# Mutating a minibinder against GSK3B-interacting protein

The binder covered a mostly helical face of GSK3B-interacting protein, where aromatic and leucine side chains lie beside acidic patches and loops. A 79-residue helical minibinder was the starting point. All structures and binding outcomes here were predicted by computer, and none was measured.

Target sequence: METDYNPMELSNMSGFEESSELNGFEGTEVKDMRLEAEAVVNDVLFAVKNMFVSKSLRCADDVAYINVETKERNRYCLELTEAGLRVVGHAFDQVEEHVQMPYHETVYSLLDTLSPAYREAFGNALLQRLEALKRDGQS

Starting binder: SRYEEFKEELREKARELRRRAERLGNEELVRDVDQMKERGLSALEAVGEYLEELAEIIRGMIRRIQRVIARRERRARRQ

Backbone model:
Amino acid sequence: METDYNPMELSNMSGFEESSELNGFEGTEVKDMRLEAEAVVNDVLFAVKNMFVSKSLRCADDVAYINVETKERNRYCLELTEAGLRVVGHAFDQVEEHVQMPYHETVYSLLDTLSPAYREAFGNALLQRLEALKRDGQS
Amino acid sequence: SRYEEFKEELREKARELRRRAERLGNEELVRDVDQMKERGLSALEAVGEYLEELAEIIRGMIRRIQRVIARRERRARRQ
């Protein structure tokens, strides 16, 4: 142990297995924004009604689109680029010509602005699961 | 206890990510890290005990922020 910190403090945390083989290299492998979009969906799916990467809008190394329906039943189309994420439409697979929505660095910051239910998602979703377990699996 | 150990792990990880975001000069990412730390700690306190499912949700969100930071760091090095 060379310092007071772990010698590999820049990488290798528990559960951090984003291996170099998946790091968006331009070989014959995964595209950066395509892979990032799927990962974003998986990370927050528990807190939304529905979410998936658009199959009809452009999906490339530099851009992907994500459709989301919040628990409030509001629908958005999100654009993911190197600049971050932003709302580009208010329906699935829709890109509105004049959108002035700001970019967010993370989906978390974006959902915080769009969905009160997302802001409560840790508490509400977990409490609902705990209540179901206490009820012994209601029929 | 596992509950206390996980809370300390979360605080330490948040400190690391916060310093990295500060080195990038990215105040939005600093805010994202701080917010996720506070949200994670608040959720843990509301439950009051260690639950693996909750810990997995918190770890996943932290890993996502770490991934965004790492990408910004790689781009800063290439420029």

Each variant was built on the best design so far and compared with it. Mutations always refer to the binder, and target residues are marked as such.

## The acidic loops and the helical face

The first variant was E9L+R19V+L29Y+R75K. L29 had rested against target E105 and R75 against target E82, while E9 and R19 had no lasting contact. Predicted binding was much weaker. No reliable complex emerged, leaving the cause unclear.

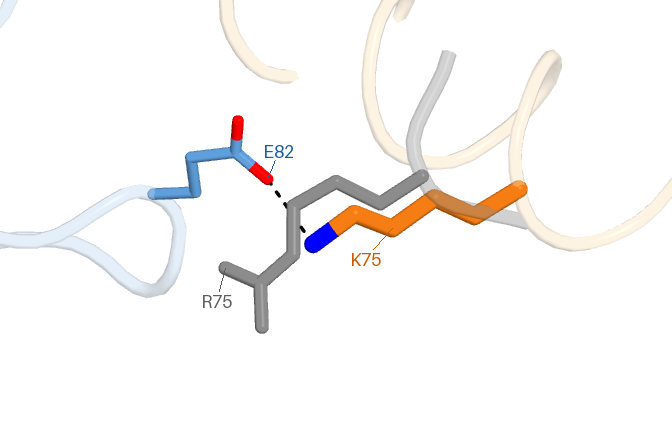
R75K near target E82, with the old side chain gray, the new one orange and target residues blue. The close-ups each come from a single predicted structure, whose polar contacts are dashed; the text counts only contacts that most of the models share.

In E28S+L29I+D32E+Q35Y, E28 had touched target H104 and, like L29, target E105; D32 had hydrogen-bonded to target T106, and Q35 had grazed target D112. The set was expected to reduce affinity. The binder moved, and S28 and E32 formed hydrogen bonds, but the short serine lost target H104, which may have loosened the fit.

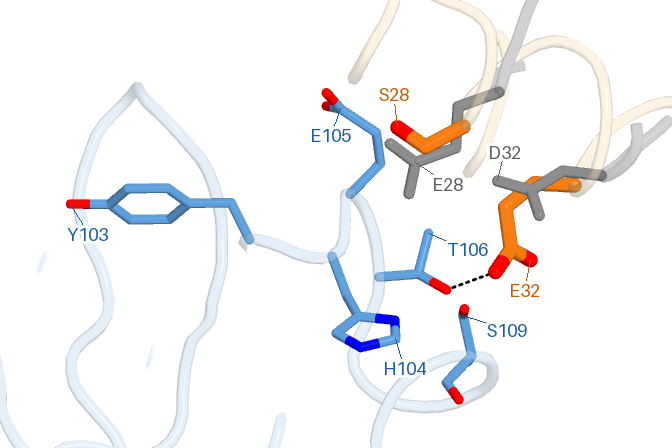
E28S and D32E beside target H104, E105, T106 and S109.

R19H+E28Q+E53R+Q66E replaced the unengaged R19, E28 at the target's H104–E105 loop, E53 in its salt bridge with target R129, and Q66 against target F16. It was computed to be strongly unfavorable, with no dependable placement. An arginine facing target R129 may have turned attraction into repulsion.

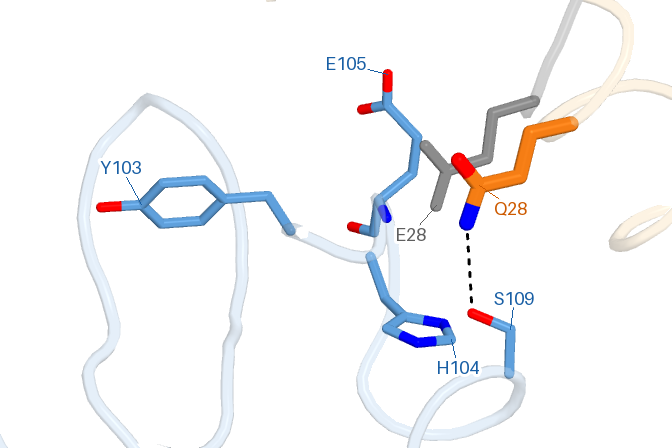
E28Q with target Y103, H104, E105 and S109.

R39L+R72W replaced two arginines. R39 had paired with target D112 and leaned on target F122; R72 had bonded to target E105 and the backbone of target E82. Predicted affinity fell sharply, and no trustworthy complex formed. Neither replacement can make a salt bridge, a likely cost on this acidic surface.

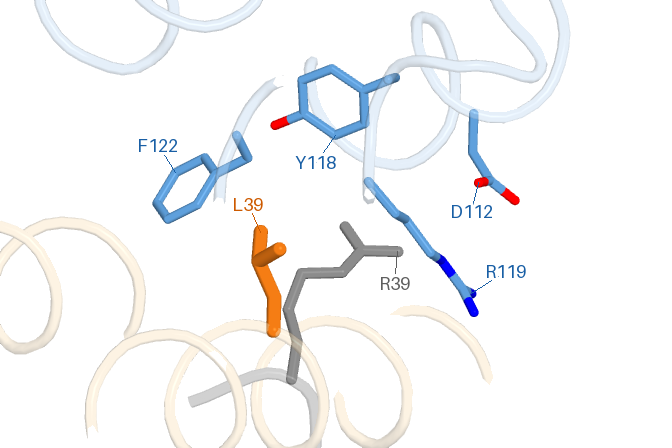
R39L among target D112, Y118, R119 and F122.

## The edges of the interface

L51N changed a loop leucine that had lain against target L130. Predicted binding was stronger, and this became the best design so far. N51 made no persistent contact, while binder R74 gained one with target E26. Asparagine may suit the loop's shape or exposure, though the contacts do not settle the reason.

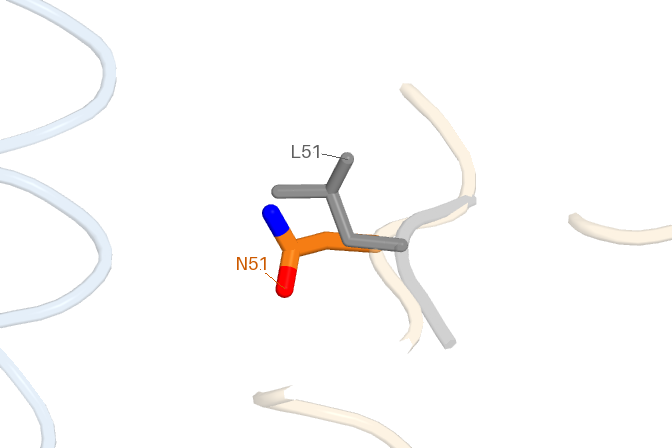
L51N, with the old binder laid onto the new pose and no target residue close enough to draw.

E28I+E49Y altered E28, on the target's H104–E105 loop, and E49, which had no regular partner. The pair was expected to reduce affinity greatly. I28 still touched target E105 but lost target H104 and the backbone hydrogen bond; Y49 found no partner, and binder R74 left target E26. Polar bonding at position 28 may matter more than relieving repulsion between glutamates.

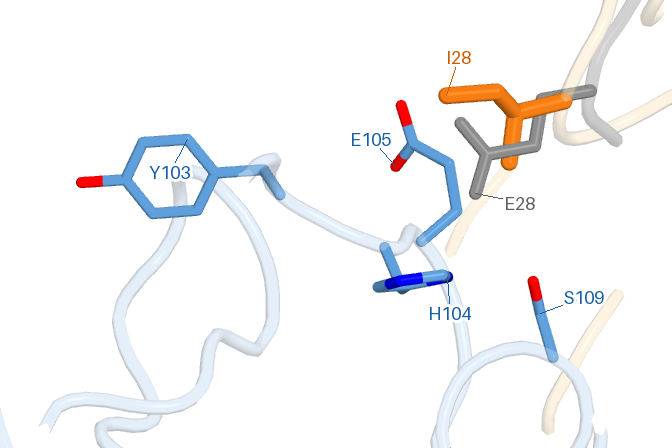
E28I beside target Y103, H104, E105 and S109.

In R67F+R75E, R67 had by now formed a salt bridge with target E36, and R75 a hydrogen bond to the backbone of target E82. The variant was computed to be favorable, and both mutations were kept alongside L51N. F67 lay against target E36, E75 had no stable contact, and binder R64 lost target A39. The ring may cover the glutamate's nonpolar stem, but neither mutation was tested alone.

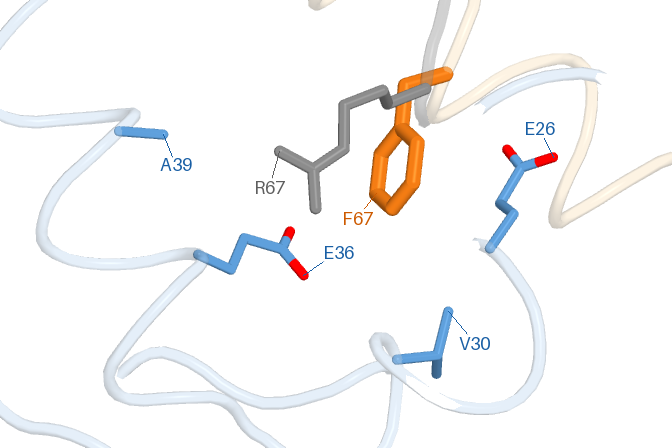
R67F near target E26, V30, E36 and A39.

E56S changed a helix 3 residue with no sustained target contact. Predicted binding was essentially unchanged, and the mutation was not kept. S56 also stayed clear of the target, and a new salt bridge between binder R74 and target E29 brought no evident benefit.

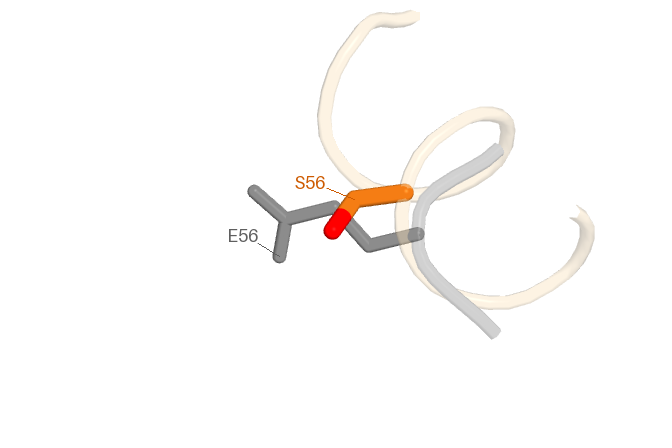
E56S, with no target residue close enough to draw.

## Helix 3 and its neighbors

E53F+I57F+G60L+V68K ran along helix 3. On the target, E53 had paired with R129, I57 had touched F46, G60 had skimmed D43 and Y108, and V68 had met E105. Predicted binding was far weaker, with no credible placement. Several larger side chains may have crowded this face.

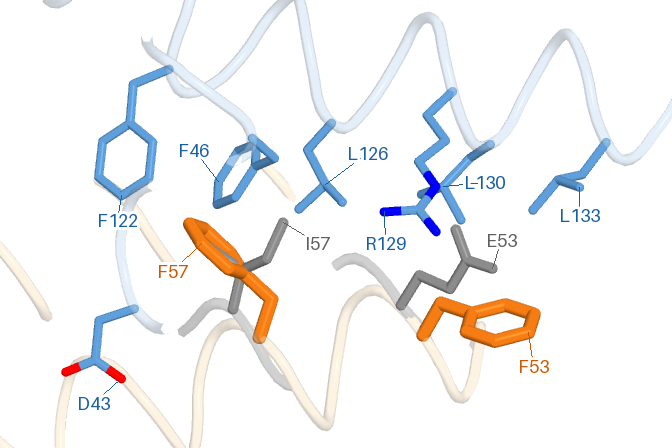
E53F and I57F near target F46, F122, L126, R129 and L130.

In E9K+L10M+N51Y+I65W, E9 had touched target F16 and L10 had brushed it; N51 had grazed target L130 and L133, and I65 had sat against target Y108. The combination was computed to be highly unfavorable. K9 kept its contact, but M10 and Y51 had none, W65 hardly reached target Y108, and binder R64 lost target V40. Tryptophan may have been too bulky there.

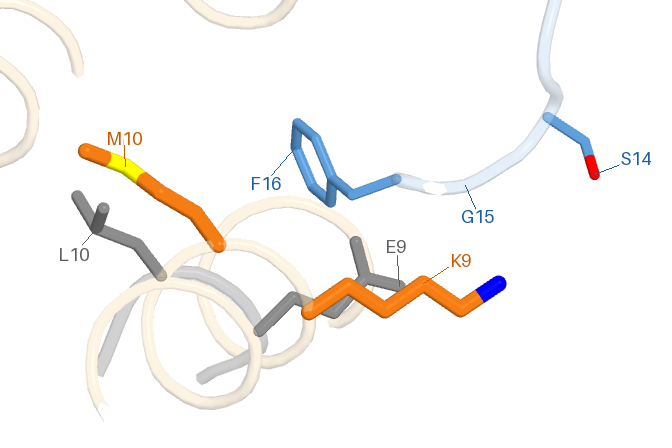
E9K and L10M beside target S14, G15 and F16.

V47W+E53L+G60Y+I65F changed V47 at target L126, E53 at target R129, G60 near target D43 and Y108, and I65 at target Y108. It was expected to reduce affinity substantially. The binder shifted: W47 reached target L127 through K134, L53 met target L130, Y60 took over target F16 from helix 1, and F65 touched target T106 and Y108. The added bulk probably displaced the helices despite these new contacts.

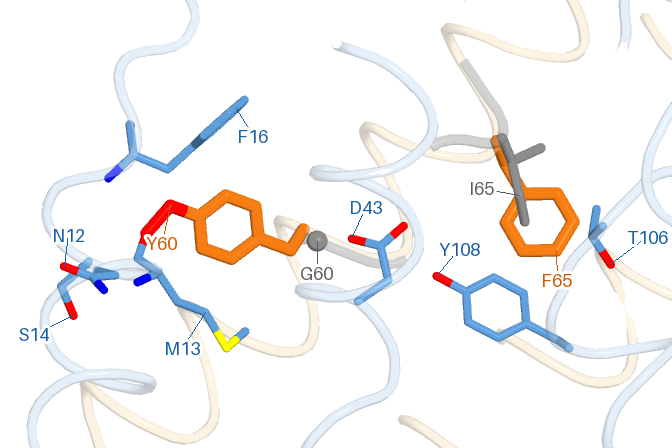
G60Y and I65F with target F16, D43, T106 and Y108.

E28D+D32R+N51Q+Q66L replaced E28 and D32, hydrogen-bonded along the target's E105–S109 stretch, plus N51 and Q66, lightly touching target L130 and F16 respectively. Predicted affinity dropped steeply. R32 paired with target D112, L66 met target E26, and the repositioned binder traded target F16 for F25. The original hydrogen bonds at positions 28 and 32 vanished, which plausibly outweighed the gains.

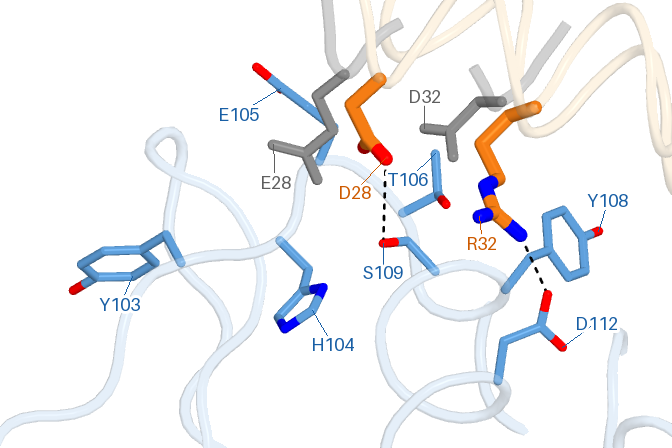
E28D and D32R near target E105, T106, S109 and D112.

In R39E+E53D+R59H+R72P, R39, E53 and R72 had formed salt bridges with target D112, R129 and E105 respectively, and R59 had touched target G15 and F16. The outcome was computed to be very unfavorable, without a reliable complex. E39 would face a like charge, and proline could disrupt helix 3.

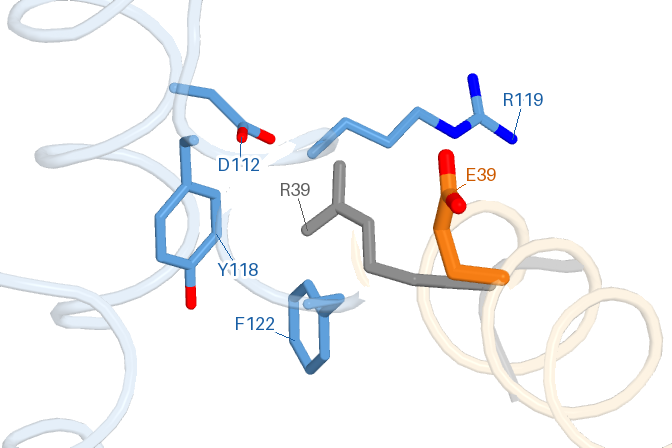
R39E near target D112, R119 and F122, with the variant laid onto the earlier design's pose.

K13R+E22L+S42A+G60A changed K13, against target F16, the unengaged E22 and S42, and G60, just within reach of target D43 and Y108. The set was expected to enhance affinity, and all four mutations were carried forward. R13, L22 and A42 made no lasting contacts, A60 touched as lightly as glycine had, and the binder shifted off target F16. The contacts do not explain the gain, though alanine and leucine may have steadied the helices.

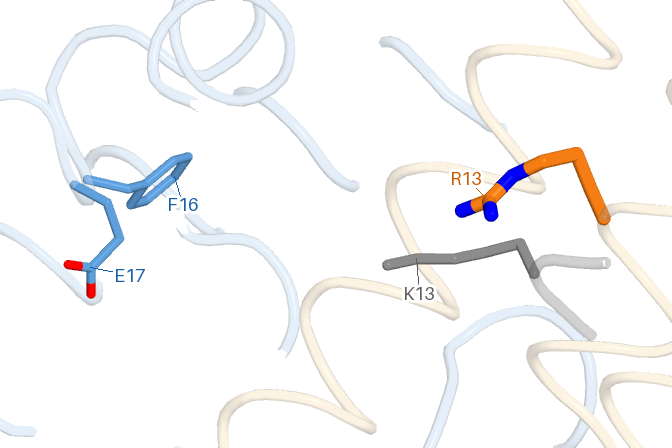
K13R beside target F16 and E17.

## The target's aspartates and nearby loops

R64K changed an arginine that had lain against target V40 and Y108 and paired with target D43. Predicted binding was much weaker. K64 retained only target Y108, and the binder moved, with M36 gaining aromatic contacts and I57 losing target F46. Charge alone was evidently insufficient; arginine's reach and flat, hydrogen-bonding tip probably fit this site.

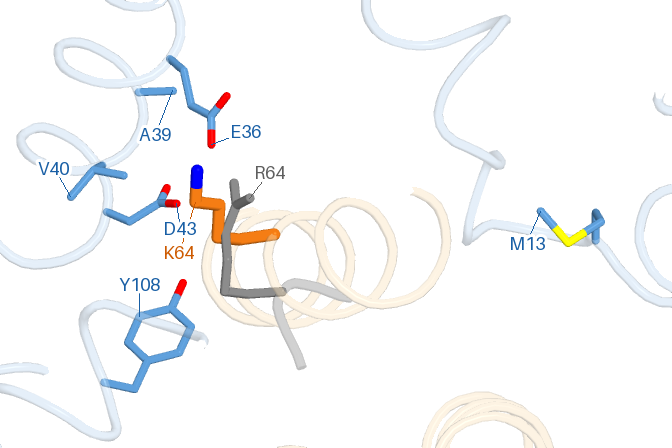
R64K among target E36, V40, D43 and Y108.

In N26D+D32E+L54V+R72K, the target partners had been E105 for N26, T106 for D32, L126 for L54, and E105 plus the E82 and A83 backbone for R72. The variant was computed to be strongly unfavorable. The binder shifted, E32 held target T106, and V54 moved to target L130. K72 kept the salt bridge but lost the backbone bonds, while D26 put a like charge beside target E105; both are plausible costs.

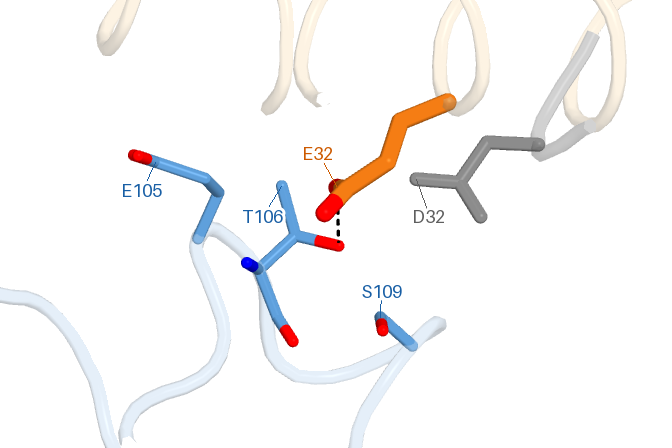
D32E with target E105, T106 and S109.

L29Y+I57T+R64L+I65M altered L29 at target E105, I57 at target F46 and L126, R64 at target D43, V40 and Y108, and I65 at target Y108. It was expected to reduce affinity severely, and no convincing complex appeared. Removing R64 could suffice, given the lysine result.

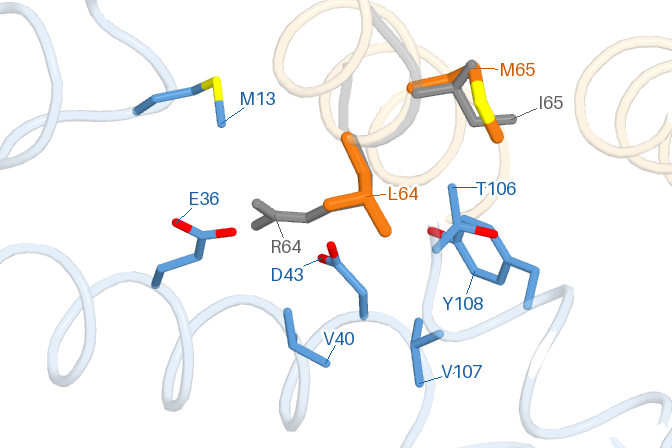
R64L and I65M near target V40, D43 and Y108, with the variant laid onto the earlier design's pose.

In L29E+A46V+Q66E+R72Q, L29 had touched target E105, A46 had grazed target L127, Q66 had been free, and R72 had bridged the target's acidic loops. Predicted binding was far weaker, and the placement was uncertain. Adding acids while removing an arginine likely clashed with the target's negative charge.

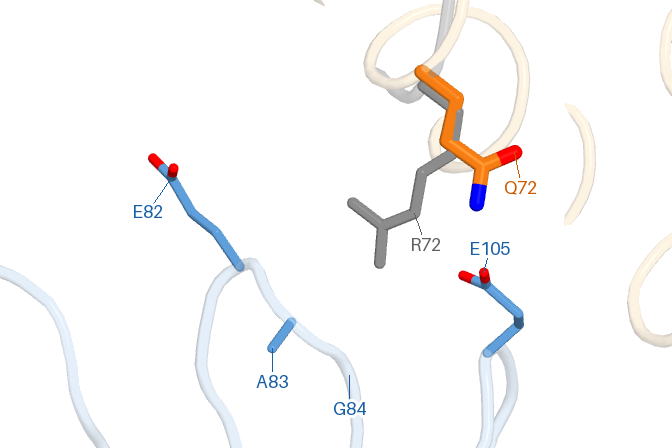
R72Q near target E82, A83 and E105, with the variant laid onto the earlier design's pose.

R39A+E75D changed R39, at target D112 and F122, and E75, near the like charge of target E82. The pair was computed to be unfavorable. A39 kept target F122 and D75 had no regular contact; as the binder shifted, Q35 lost target D112 and L54 lost target L126. The missing salt bridge is the likeliest cause.

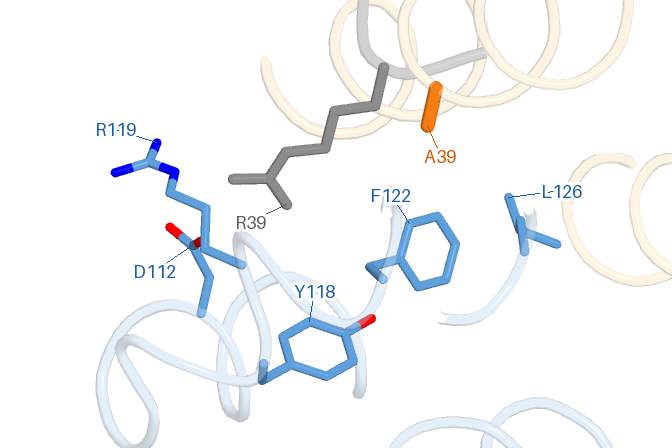
R39A among target D112, Y118, F122 and L126.

## What the target wants from a binder

The best design overall carried K13R+E22L+S42A+L51N+G60A+R67F+R75E. Its predicted binding was much stronger than the starting binder's, and its interface was modelled with confidence.

Final binder: SRYEEFKEELRERARELRRRALRLGNEELVRDVDQMKERGLAALEAVGEYNEELAEIIRAMIRRIQFVIARREREARRQ

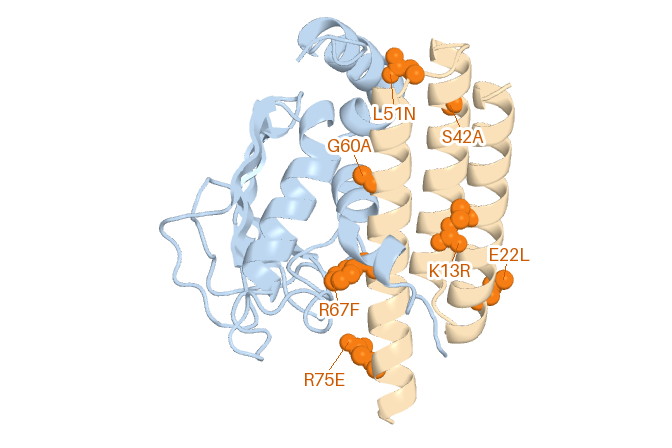
The final complex, with the target pale blue, the binder pale orange and side chains that differ from the start as orange spheres.

The predictions favor arginines at binder positions 64, 39 and 72, facing target D43, D112 and E105 respectively, with R72 also bonding to the target's E82–A83 backbone. Only R64 was tested alone, but every variant replacing any of them fared worse. Binder R71 added a salt bridge to target E36.

They also favor binder L54, I57, M61 and I65 as a moderately sized nonpolar surface against target F46, Y108, F122 and L126. Binder N26, E28 and D32 supplied hydrogen bonds around target E105 and T106, supported by L29. Gains came from the margins, with asparagine at 51 and, as parts of combinations, phenylalanine at 67 and alanine at 60.

The predictions argue against lysine in place of the anchoring arginines and, less firmly because those mutations came in groups, against bulky residues at 57, 60 or 65 and extra acids beside target E105 or D112.